This worked example concerns an integron gene cassette protein from an unclassified Sphingomonas, possibly shown as a single domain. Integrons are bacterial genetic elements that capture and express mobile gene cassettes.

Target sequence: MLRGKNFATGSAGPILSEIAARVSKIAGPGAGDAFLYAEADDGWVAPFVFKDLAESVAYRMLEEDTLCAELSGEILNLWYSAPPDQKWNAVIMTVSGNTFDARFQYAEGWDESEDEADRCNRMVKAKFGDKPITYPTDPL

The site combines two kinds of surface. Strands supply an oily patch (Val45, Ala46, Pro47, Phe48, Phe50, Tyr59) beside Trp44 and the acidic Glu39 and Asp41. Around it lie more acids: Glu63 and Glu64 in one loop, Glu112 to Asp115 in another, and Glu116 and Asp118 on a helix that also carries Arg119.

Every structure and every outcome below is computed from modelled interfaces; nothing has been measured, and real binding remains unknown.

The binder is a nanobody, numbered sequentially along the chain shown. Three loops, CDR1 to CDR3, make most of its contacts.

Starting binder: QVQLVESGGGLVQAGGSLRLSCAASGFYIFRSTDYWYRQAPGKEREWVAAITSRRKKPEYADSVKGRFTISRDNAKNTVYLQMNSLKPEDTAVYYCYVKLFREYWGQGTQVTVSA

A model of the two together, with the target as the first chain:
């Protein structure tokens, strides 16, 4: 962890648990991990959810449905729960069975010239290596 | 499979307006980063405009600021470029470029601005 201080887990823990549950539900059943990368700001959130499969990582955030809206609301709750000097830019979460791991990225070190697709892609590659990302509409 | 199809190009006199559309199929642009690029004859392809989901405001090349507006309609799965106050130097093939883990380019649409 390169950050000097994270906001208190006591206020964030229940919200993180709610996020993990929604990520798991969106990602769907199966043995592989669920993975969330989400960026947030005042009044705004962009979640990306993936499911780890045997030979691929399946993208699971295809449209703005009820599950996406509920997840987005909880991520905004998490963002607003952070003190002003601890507002994060992105949250990264892995959900494995009944456990989860979450970490945050902050403004320090962000390259303002990098776009969201590049940042998301880097995080997926860091977690899953060269596994291809798939959409449900990809050929079997 | 993914396709990006541009439309709305054509011939217009200097000072006129055109609206380009880029309709996506095969995936949703809900979380993508969307761009317009252009390529004039004999020149390299250059960035024109971008819209992302995190930054609430679009970004533009200096040469088009104040004249062009990029926008997105998630319901129609379409990216737009409104081009106003067109100049002959805006003459180019305009390309839609969309990124979400993969990179997708459209086939391009010709814009010709006569003096």
């Amino acid at each position: 962890m390169l950050r000097g201080k994270n906001f208190a887990t006591g206020s964030a823990g229940p919200i993180l648990s709610e996020i993990a549950a929604r990520v798991s539900k969106i990602a769907g059943p199966g043995a592989g991990d669920a993975f969330l990368y989400a960026e947030a700001d005042d009044g705004w959130v962009a979640p990306f959810v993936f499911k780890d499969l045997a030979e691929s990582v399946a993208y699971r955030m295809l449209e703005e449905d009820t599950l996406c809206a509920e997840l987005s609301g909880e991520i905004l709750n998490l963002w607003y729960s952070a003190p002003p000097d601890q507002k994060w830019n992105a949250v990264i979460m892995t959900v494995s069975g009944n456990t989860f791991d979450a970490r945050f990225q902050y403004a320090e070190g962000w390259d303002e010239s990098e776009d969201e697709a590049d940042r998301c892609n880097r995080m997926v590659k860091a977690k899953f290596g060269d596994k291809p990302i798939t959409y449900p509409t990809d050929p079997l | 499979q993914v396709q990006l199809v541009e439309s709305g190009g054509g011939l217009v006199q200097a000072g006129g307006s055109l609206r380009l559309s880029c309709a996506a199929s095969g995936f949703y642009i809900f979380r993508s980063t969307d761009y317009w690029y252009r390529q004039a004859p004999g020149k390299e392809r250059e960035w024109v405009a971008a819209i992302t989901s995190r930054r609430k405001k679009p970004e533009y090349a200096d040469s088009v600021k104040g004249r062009f507006t990029i926008s997105r309609d998630n319901a129609k799965n379409t990216v737009y470029l409104q081009m106003n106050s067109l100049k002959p130097e805006d003459t180019a093939v305009y390309y839609c470029y969309v990124k979400l883990f993969r990179e997708y380019w459209g086939q391009g649409t010709q814009v010709t601005v006569s003096a």

This is the first parent sequence. Each candidate edits the current parent, and replaces it only if predicted to bind better.

## Candidate 1: T33D + R54F

The edits are T33D in CDR1 and R54F in CDR2. On this prediction, T33D + R54F would make binding weaker, and the parent sequence stays. In the parent, the binder's Thr33 packs against the target's Asp115, while Arg54 forms a salt bridge with Glu39 and lies along Trp44 and Glu116. The candidate's own pose is too uncertain to read. A likely reason is charge: Asp33 brings a negative group towards Asp115, and Phe54 cannot pair with Glu39.

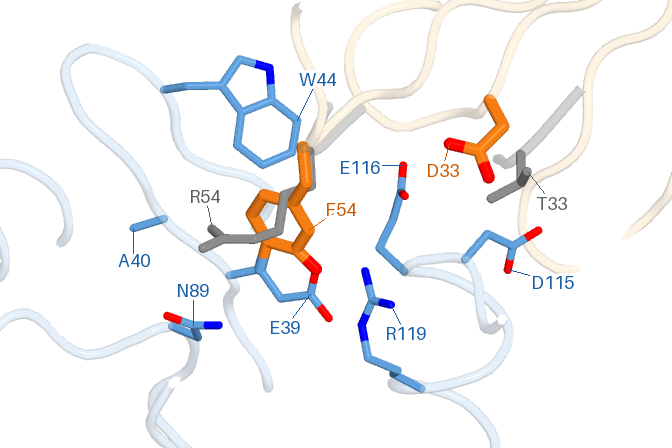
T33D and R54F in close-up, old side chains gray and new ones orange, with the target's Glu39, Ala40, Trp44, Asn89, Asp115, Glu116 and Arg119 in blue. Dashes in these pictures mark polar contacts in a single prediction; a bond that most other predictions lack is treated as absent in the text.

## Candidate 2: T33E + F101Y

The edits are T33E in CDR1 and F101Y in CDR3. Regarding the target, the T33E + F101Y variant is predicted to be a worse binder than the parent sequence, which is kept. Thr33 again starts against Asp115. Phe101 sits among Phe48, Phe50, Tyr59, Cys120, Ile133 and Tyr135. No reliable new contacts can be given. Glu33 probably meets the same repulsion as an aspartate would, and Tyr101 adds a polar hydroxyl to a largely oily pocket; the two effects cannot be separated.

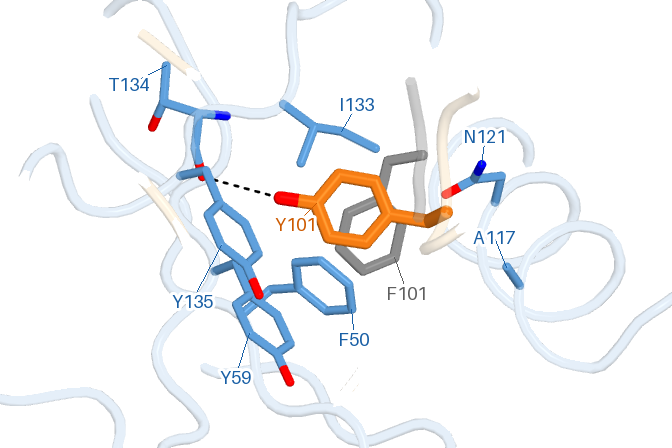
F101Y in close-up, with the target's Phe50, Tyr59, Ala117, Asn121, Ile133, Thr134 and Tyr135.

## Candidate 3: Y28I + R31F + S53A

The edits are Y28I and R31F in CDR1, and S53A in CDR2. If Y28I + R31F + S53A is engineered into this binder, the target is expected to find it a practically unchanged partner, so the parent sequence stands. Phe31 covers Val45, Ala46, Pro47 and Phe48, where Arg31 reached only Ala46 and Phe48. Ile28 has only slight contact with Leu62 and Cys68. Ala53 loses the serine's side-chain hydrogen bond to Glu116 but rests on Trp44, and its backbone bonds to Glu116. The pose shifts: Thr33 gains hydrogen bonds to Glu116, while Gly26 loses its backbone bond to Thr137 and Phe30 its packing on Glu64 and Cys68. Gains and losses may roughly cancel.

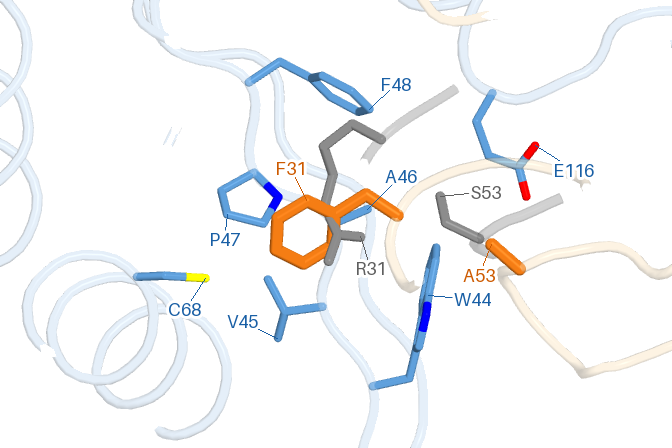
R31F and S53A in close-up, with the target's Trp44, Val45, Ala46, Pro47, Phe48, Cys68 and Glu116.

## Candidate 4: S53R + L100V

The edits are S53R in CDR2 and L100V in CDR3. On this prediction, S53R + L100V would make binding weaker; the parent sequence remains. Ser53 bonds through its backbone to Trp44 and through its side chain to Glu116. Leu100 packs on Phe48 and Tyr59, and its backbone bonds to Tyr135. The new pose is not dependable. Arginine's bulk may not fit where serine did, despite the acid nearby, and valine offers less oily surface than leucine.

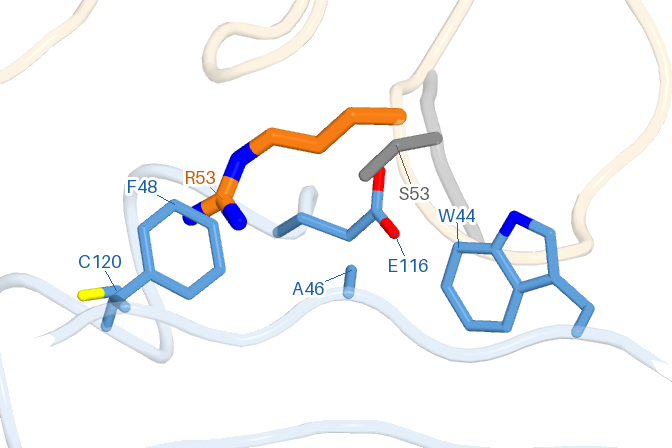
S53R laid onto the earlier design's pose, with the target's Trp44, Ala46, Phe48, Glu116 and Cys120.

## Candidate 5: F30Y + L100G

The edits are F30Y in CDR1 and L100G in CDR3. Regarding the target, the F30Y + L100G variant is predicted to be a worse binder than the parent sequence, which carries on unchanged. Phe30 lies against Glu63, Glu64 and Cys68; Leu100 again covers Phe48 and Tyr59. The model settles on no trustworthy replacement pose. Glycine has no side chain to cover those aromatics, a plausible cost, though the share due to F30Y is unknown.

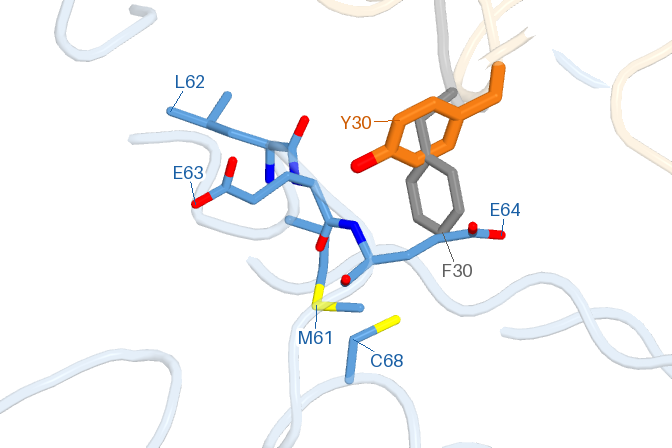
F30Y laid onto the earlier design's pose, with the target's Met61, Leu62, Glu63, Glu64 and Cys68.

## Candidate 6: T52R + F101L

The edits are T52R in CDR2 and F101L in CDR3. If T52R + F101L is engineered into this binder, the target is expected to find it much the same partner, and the parent sequence is retained. Thr52 only grazes Asp115 and Glu116, and Arg52 finds no lasting contact. Leu101 keeps most of the phenylalanine's pocket, losing Ile133, while its backbone bonds to Asn121 and Tyr135. Arg54 also gains a salt bridge with Asp41, but Phe30 and Arg31 lose packing. Leucine is still oily, which may be why the swap is tolerated.

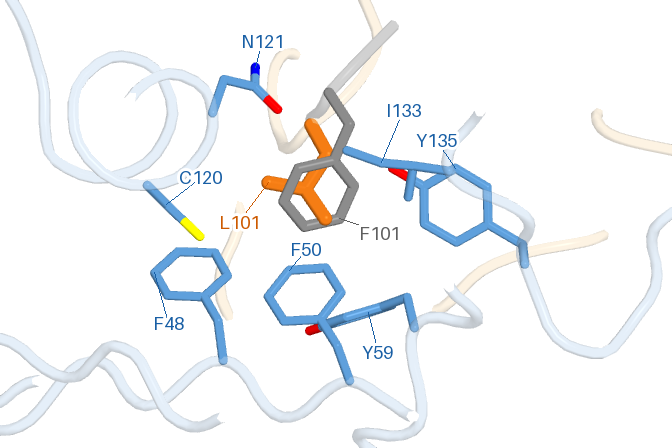
F101L in close-up, with the target's Phe48, Phe50, Tyr59, Cys120, Asn121, Ile133 and Tyr135.

## Candidate 7: S53R + K99Y

The edits are S53R in CDR2 and K99Y in CDR3. On this prediction, S53R + K99Y would make binding weaker, leaving the parent sequence in place. Besides Ser53's bonds to Trp44 and Glu116, the parent has Lys99 in salt bridges with Asp115 and Asp118. The candidate's contacts cannot be read with confidence. Tyrosine carries no positive charge to answer those two aspartates, a probable loss, while Arg53 again replaces a small residue with a bulky one.

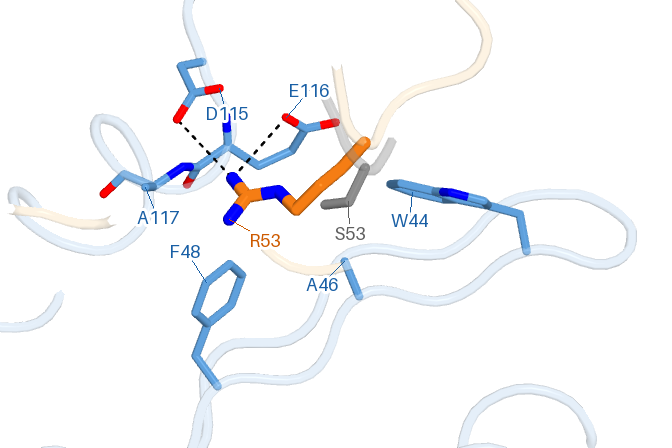
S53R in close-up, with the target's Trp44, Ala46, Phe48, Asp115, Glu116 and Ala117.

## Candidate 8: F101Q + R102I

Both edits, F101Q and R102I, fall in CDR3. Regarding the target, the F101Q + R102I variant is predicted to be a worse binder than the parent sequence, which persists. Phe101 fills the oily pocket around Phe50 and Tyr59. Arg102 forms a salt bridge with Asp138, packs on Tyr135, and bonds through its side chain to the backbone of Ile133. The new arrangement is unclear. The pair appears mismatched in polarity: glutamine is polar where the pocket is oily, and isoleucine cannot pair with Asp138.

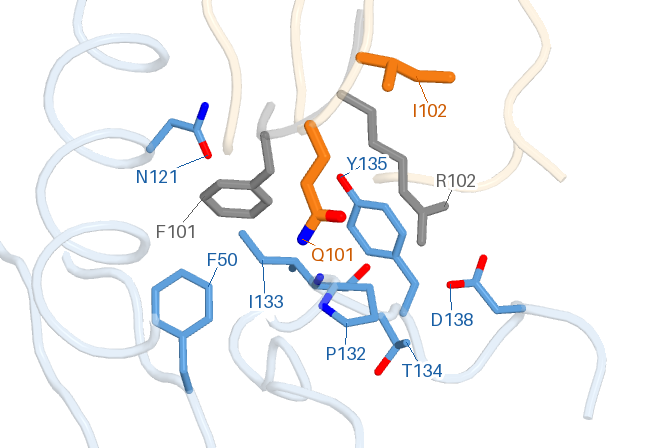
F101Q and R102I laid onto the earlier design's pose, with the target's Phe50, Asn121, Pro132, Ile133, Thr134, Tyr135 and Asp138.

## Candidate 9: R31F + T33S

Both edits, R31F and T33S, fall in CDR1. If R31F + T33S is engineered into this binder, the target is expected to find it a tighter partner, and this candidate becomes the parent sequence. Phe31 packs on Ala46, Pro47, Phe48 and Met61, a wider oily surface than Arg31 touched. Ser33 hydrogen-bonds to Asp115, where threonine only packed. Thr52 gains contacts with Asp115 and Glu116, and Arg54 a salt bridge with Glu116, though Phe30 and Ser53 each lose some. Matching oily to oily at position 31 probably helps, but the edits are not tested apart.

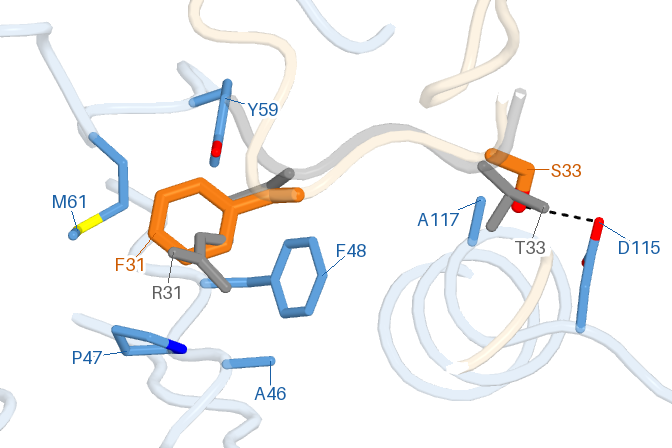
R31F and T33S in close-up, with the target's Ala46, Pro47, Phe48, Tyr59, Met61, Asp115 and Ala117.

## Candidate 10: F31L + R55Y

The edits are F31L in CDR1 and R55Y in CDR2. On this prediction, F31L + R55Y would make binding much weaker, so the parent sequence holds. In this parent it is Arg55 that forms salt bridges with Glu39 and Asp41; its side chain also bonds to the backbone of Ala40 and Asn89 and packs on Trp44 and Trp110. No firm pose emerges for the candidate. Losing the positive charge between two acids is the likelier large cost, although leucine also gives up the ring of Phe31.

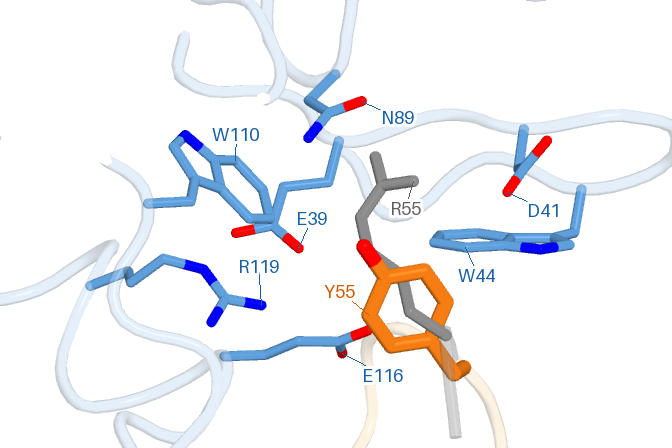
R55Y laid onto the earlier design's pose, with the target's Glu39, Asp41, Trp44, Asn89, Trp110, Glu116 and Arg119.

## Candidate 11: F31R + K56D + L100I

The edits are F31R in CDR1, K56D in CDR2 and L100I in CDR3. Regarding the target, the F31R + K56D + L100I variant is predicted to be a far worse binder than the parent sequence, which continues. Phe31 has its oily patch, Lys56 bonds through its side chain to the backbone of Glu112, and Leu100 covers Phe48 and Tyr59. What replaces these contacts is uncertain. Asp56 would place a negative charge near acidic Glu112, and Arg31 a charge on an oily patch; either could hurt.

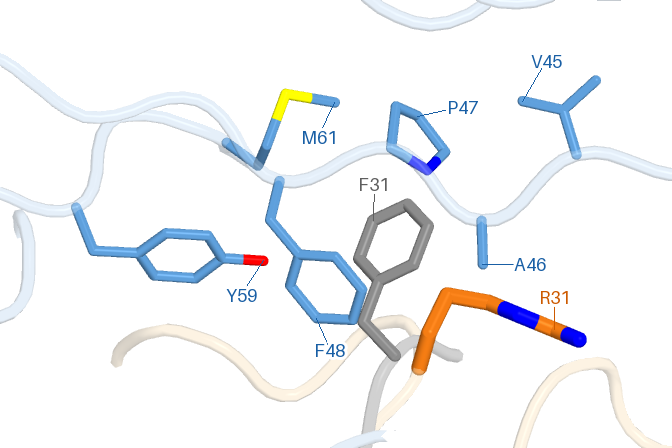
F31R laid onto the earlier design's pose, with the target's Val45, Ala46, Pro47, Phe48, Tyr59 and Met61.

## Candidate 12: S53E + R54Y + R55N

All three edits, S53E, R54Y and R55N, fall in CDR2. If S53E + R54Y + R55N is engineered into this binder, the target is expected to find it a far looser partner; the parent sequence stays. Ser53 now makes only light contact with Glu116 and Arg119. Arg54 pairs with Glu116, and Arg55 with Glu39 and Asp41. The candidate's pose is unreliable, but the arithmetic of charge is plain: two positives vanish and a negative arrives on a strongly acidic surface, which probably accounts for much of the drop.

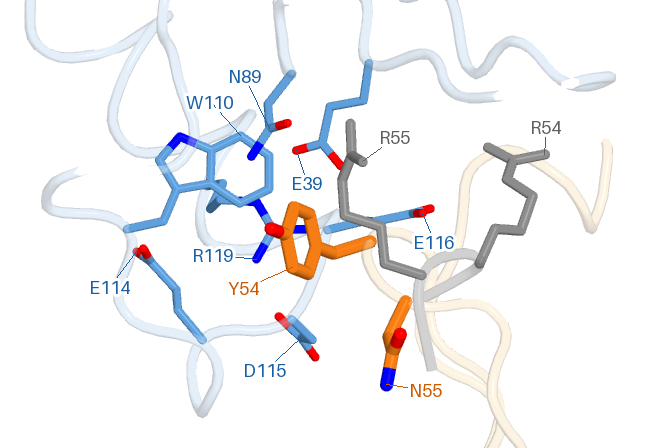
R54Y and R55N laid onto the earlier design's pose, with the target's Glu39, Asn89, Trp110, Glu114, Asp115, Glu116 and Arg119.

## Candidate 13: F30S + T52R

The edits are F30S in CDR1 and T52R in CDR2. On this prediction, F30S + T52R would make binding stronger, and the candidate becomes the parent sequence. Phe30 had only a faint contact with Val45; Ser30 hydrogen-bonds to Glu63. Arg52 keeps the threonine's contacts with Asp115 and Glu116, adding a salt bridge with Asp115 and a side-chain bond to the backbone of Ser113. Leu100 loses its backbone bond to Tyr135. The new charge pairing is a reasonable explanation, with Ser30's share unresolved.

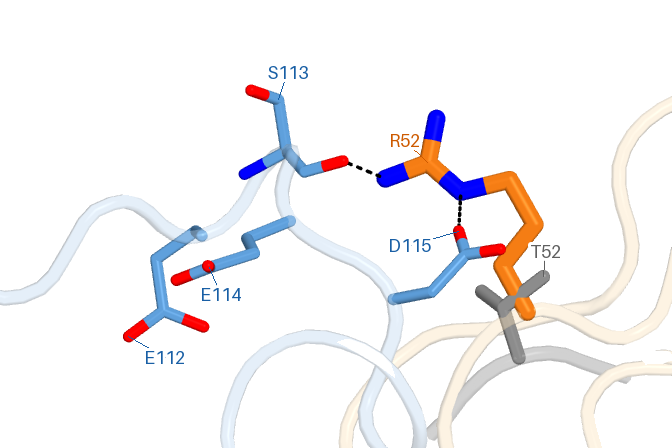
T52R in close-up, with the target's Glu112, Ser113, Glu114 and Asp115.

## Candidate 14: Y28T + R55G

The edits are Y28T in CDR1 and R55G in CDR2. Regarding the target, the Y28T + R55G variant is predicted to be a far worse binder than the parent sequence, which is kept. Tyr28 packs on Leu62, Glu63 and Glu64; Thr28 keeps only Glu63. Gly55 holds nothing steadily, so the salt bridges with Glu39 and Asp41 go. Gln1 gains a backbone bond to Thr137, but that seems small repayment for the lost charge pairs.

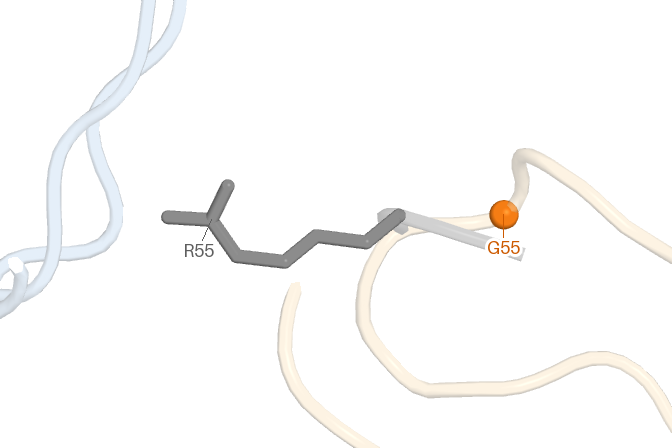
R55G in close-up, the old binder laid onto the new pose, with no target residue close enough to be drawn.

## Candidate 15: Y28I + S53A + F101L

The edits are Y28I in CDR1, S53A in CDR2 and F101L in CDR3. If Y28I + S53A + F101L is engineered into this binder, the target is expected to find it a tighter partner, making it the parent sequence. Ile28 still packs on Glu63 and Glu64. Ala53 exchanges a hydrogen bond to Arg119 for packing on Trp44 and Glu116. Leu101 leaves Phe48 and Ile133 but meets Ala117. As the pose shifts, Val2 reaches Met61 and Phe31 reaches Val45 and Leu62, while Arg52 loses its salt bridge with Asp115. Better overall oily packing may be responsible; the contacts do not single out one edit.

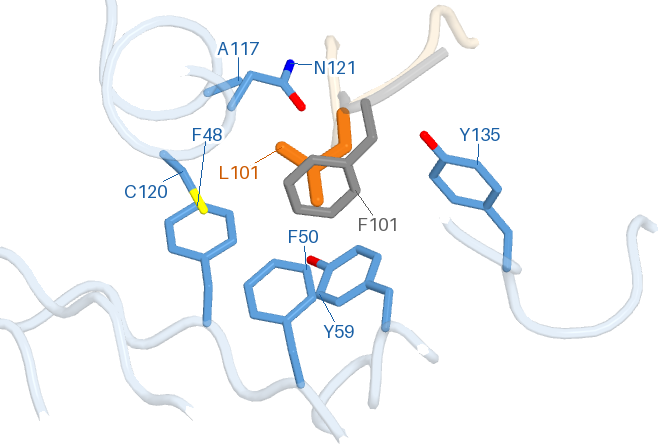
F101L in close-up, with the target's Phe48, Phe50, Tyr59, Ala117, Cys120, Asn121 and Tyr135.

## Candidate 16: R54Q + L101Q + Y104I

The edits are R54Q in CDR2, and L101Q and Y104I in CDR3. On this prediction, R54Q + L101Q + Y104I would make binding much weaker, and the parent sequence remains. After the last shift, Arg54 rather than Arg55 pairs with Glu39 and Asp41. Gln54 keeps only Trp44. Gln101 gains hydrogen bonds to Tyr135 but loses packing on Tyr59, Ala117 and Cys120. Tyr104 had little contact to lose. The missing positive charge is a likely cause, perhaps joined by the polar residue in the oily pocket.

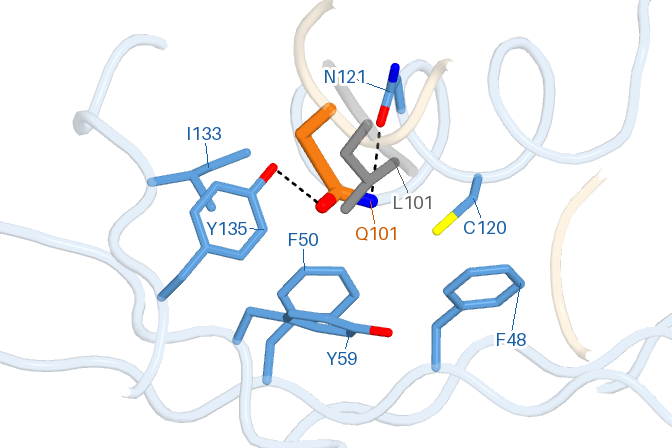
L101Q in close-up, with the target's Phe48, Phe50, Tyr59, Cys120, Asn121, Ile133 and Tyr135.

## Candidate 17: G26E + Y35F + L100F

The edits are G26E and Y35F in CDR1, and L100F in CDR3. Regarding the target, the G26E + Y35F + L100F variant is predicted to be a far worse binder than the parent sequence, which stands. Phe35 lacks the hydroxyl and loses Tyr35's hydrogen bond to Asp115. Phe100 moves from Met61 to Phe48 and Tyr59, and Glu26 packs on Thr137. The pose shifts, costing Val2 its hold on Met61. The lost hydrogen bond may contribute, but these contacts do not explain so large a fall.

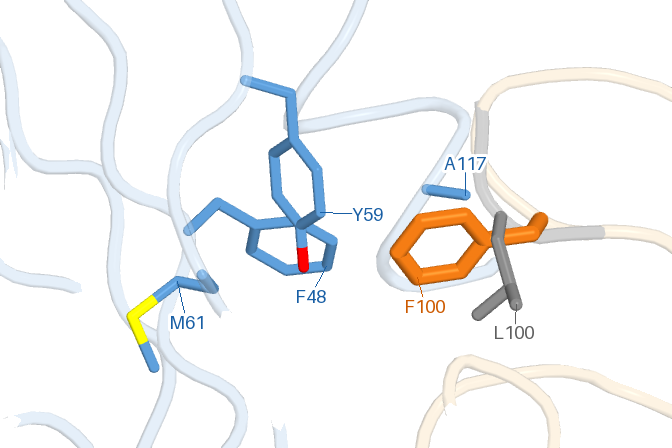
L100F in close-up, with the target's Phe48, Tyr59, Met61 and Ala117.

## What this target wants from a binder

The best design overall is candidate 15, predicted to bind far better than the starting binder. It carries Y28I, F30S, R31F, T33S, T52R, S53A and F101L.

Final sequence: QVQLVESGGGLVQAGGSLRLSCAASGFIISFSSDYWYRQAPGKEREWVAAIRARRKKPEYADSVKGRFTISRDNAKNTVYLQMNSLKPEDTAVYYCYVKLLREYWGQGTQVTVSA

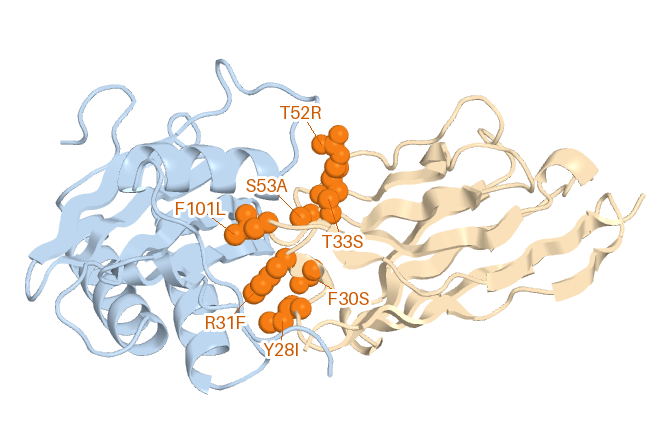
The whole final complex, target pale blue and binder pale orange, with the side chains that differ from the start as orange spheres.

Since every candidate combines edits, these lessons are what the predictions favor, not isolated effects.

The predictions favor positive charge facing the acids. An arginine in CDR2 pairs with Glu39 and Asp41, a role that passes from Arg55 to Arg54 as the pose shifts, and every candidate that replaces either one falls. Lys99 answers Asp115 and Asp118, and Arg102 answers Asp138; the single replacement tried at each falls too. Arg52 is helpful in one setting and neutral in another.

They favor oily side chains on the oily patch. Phe31 appears in both an unchanged and an improved candidate, whereas leucine or arginine there arrives in much weaker company. Position 101 accepts phenylalanine or leucine, while tyrosine and glutamine appear only in losing combinations. Leu100 is best left alone: valine, glycine, isoleucine and phenylalanine all accompany losses.

They favor small residues where space or charge is delicate: serine at 33, and alanine or serine at 53. What to avoid is acid at 33, 53 or 56, bulky arginine at 53, and any trade of the pairing arginines for neutral residues.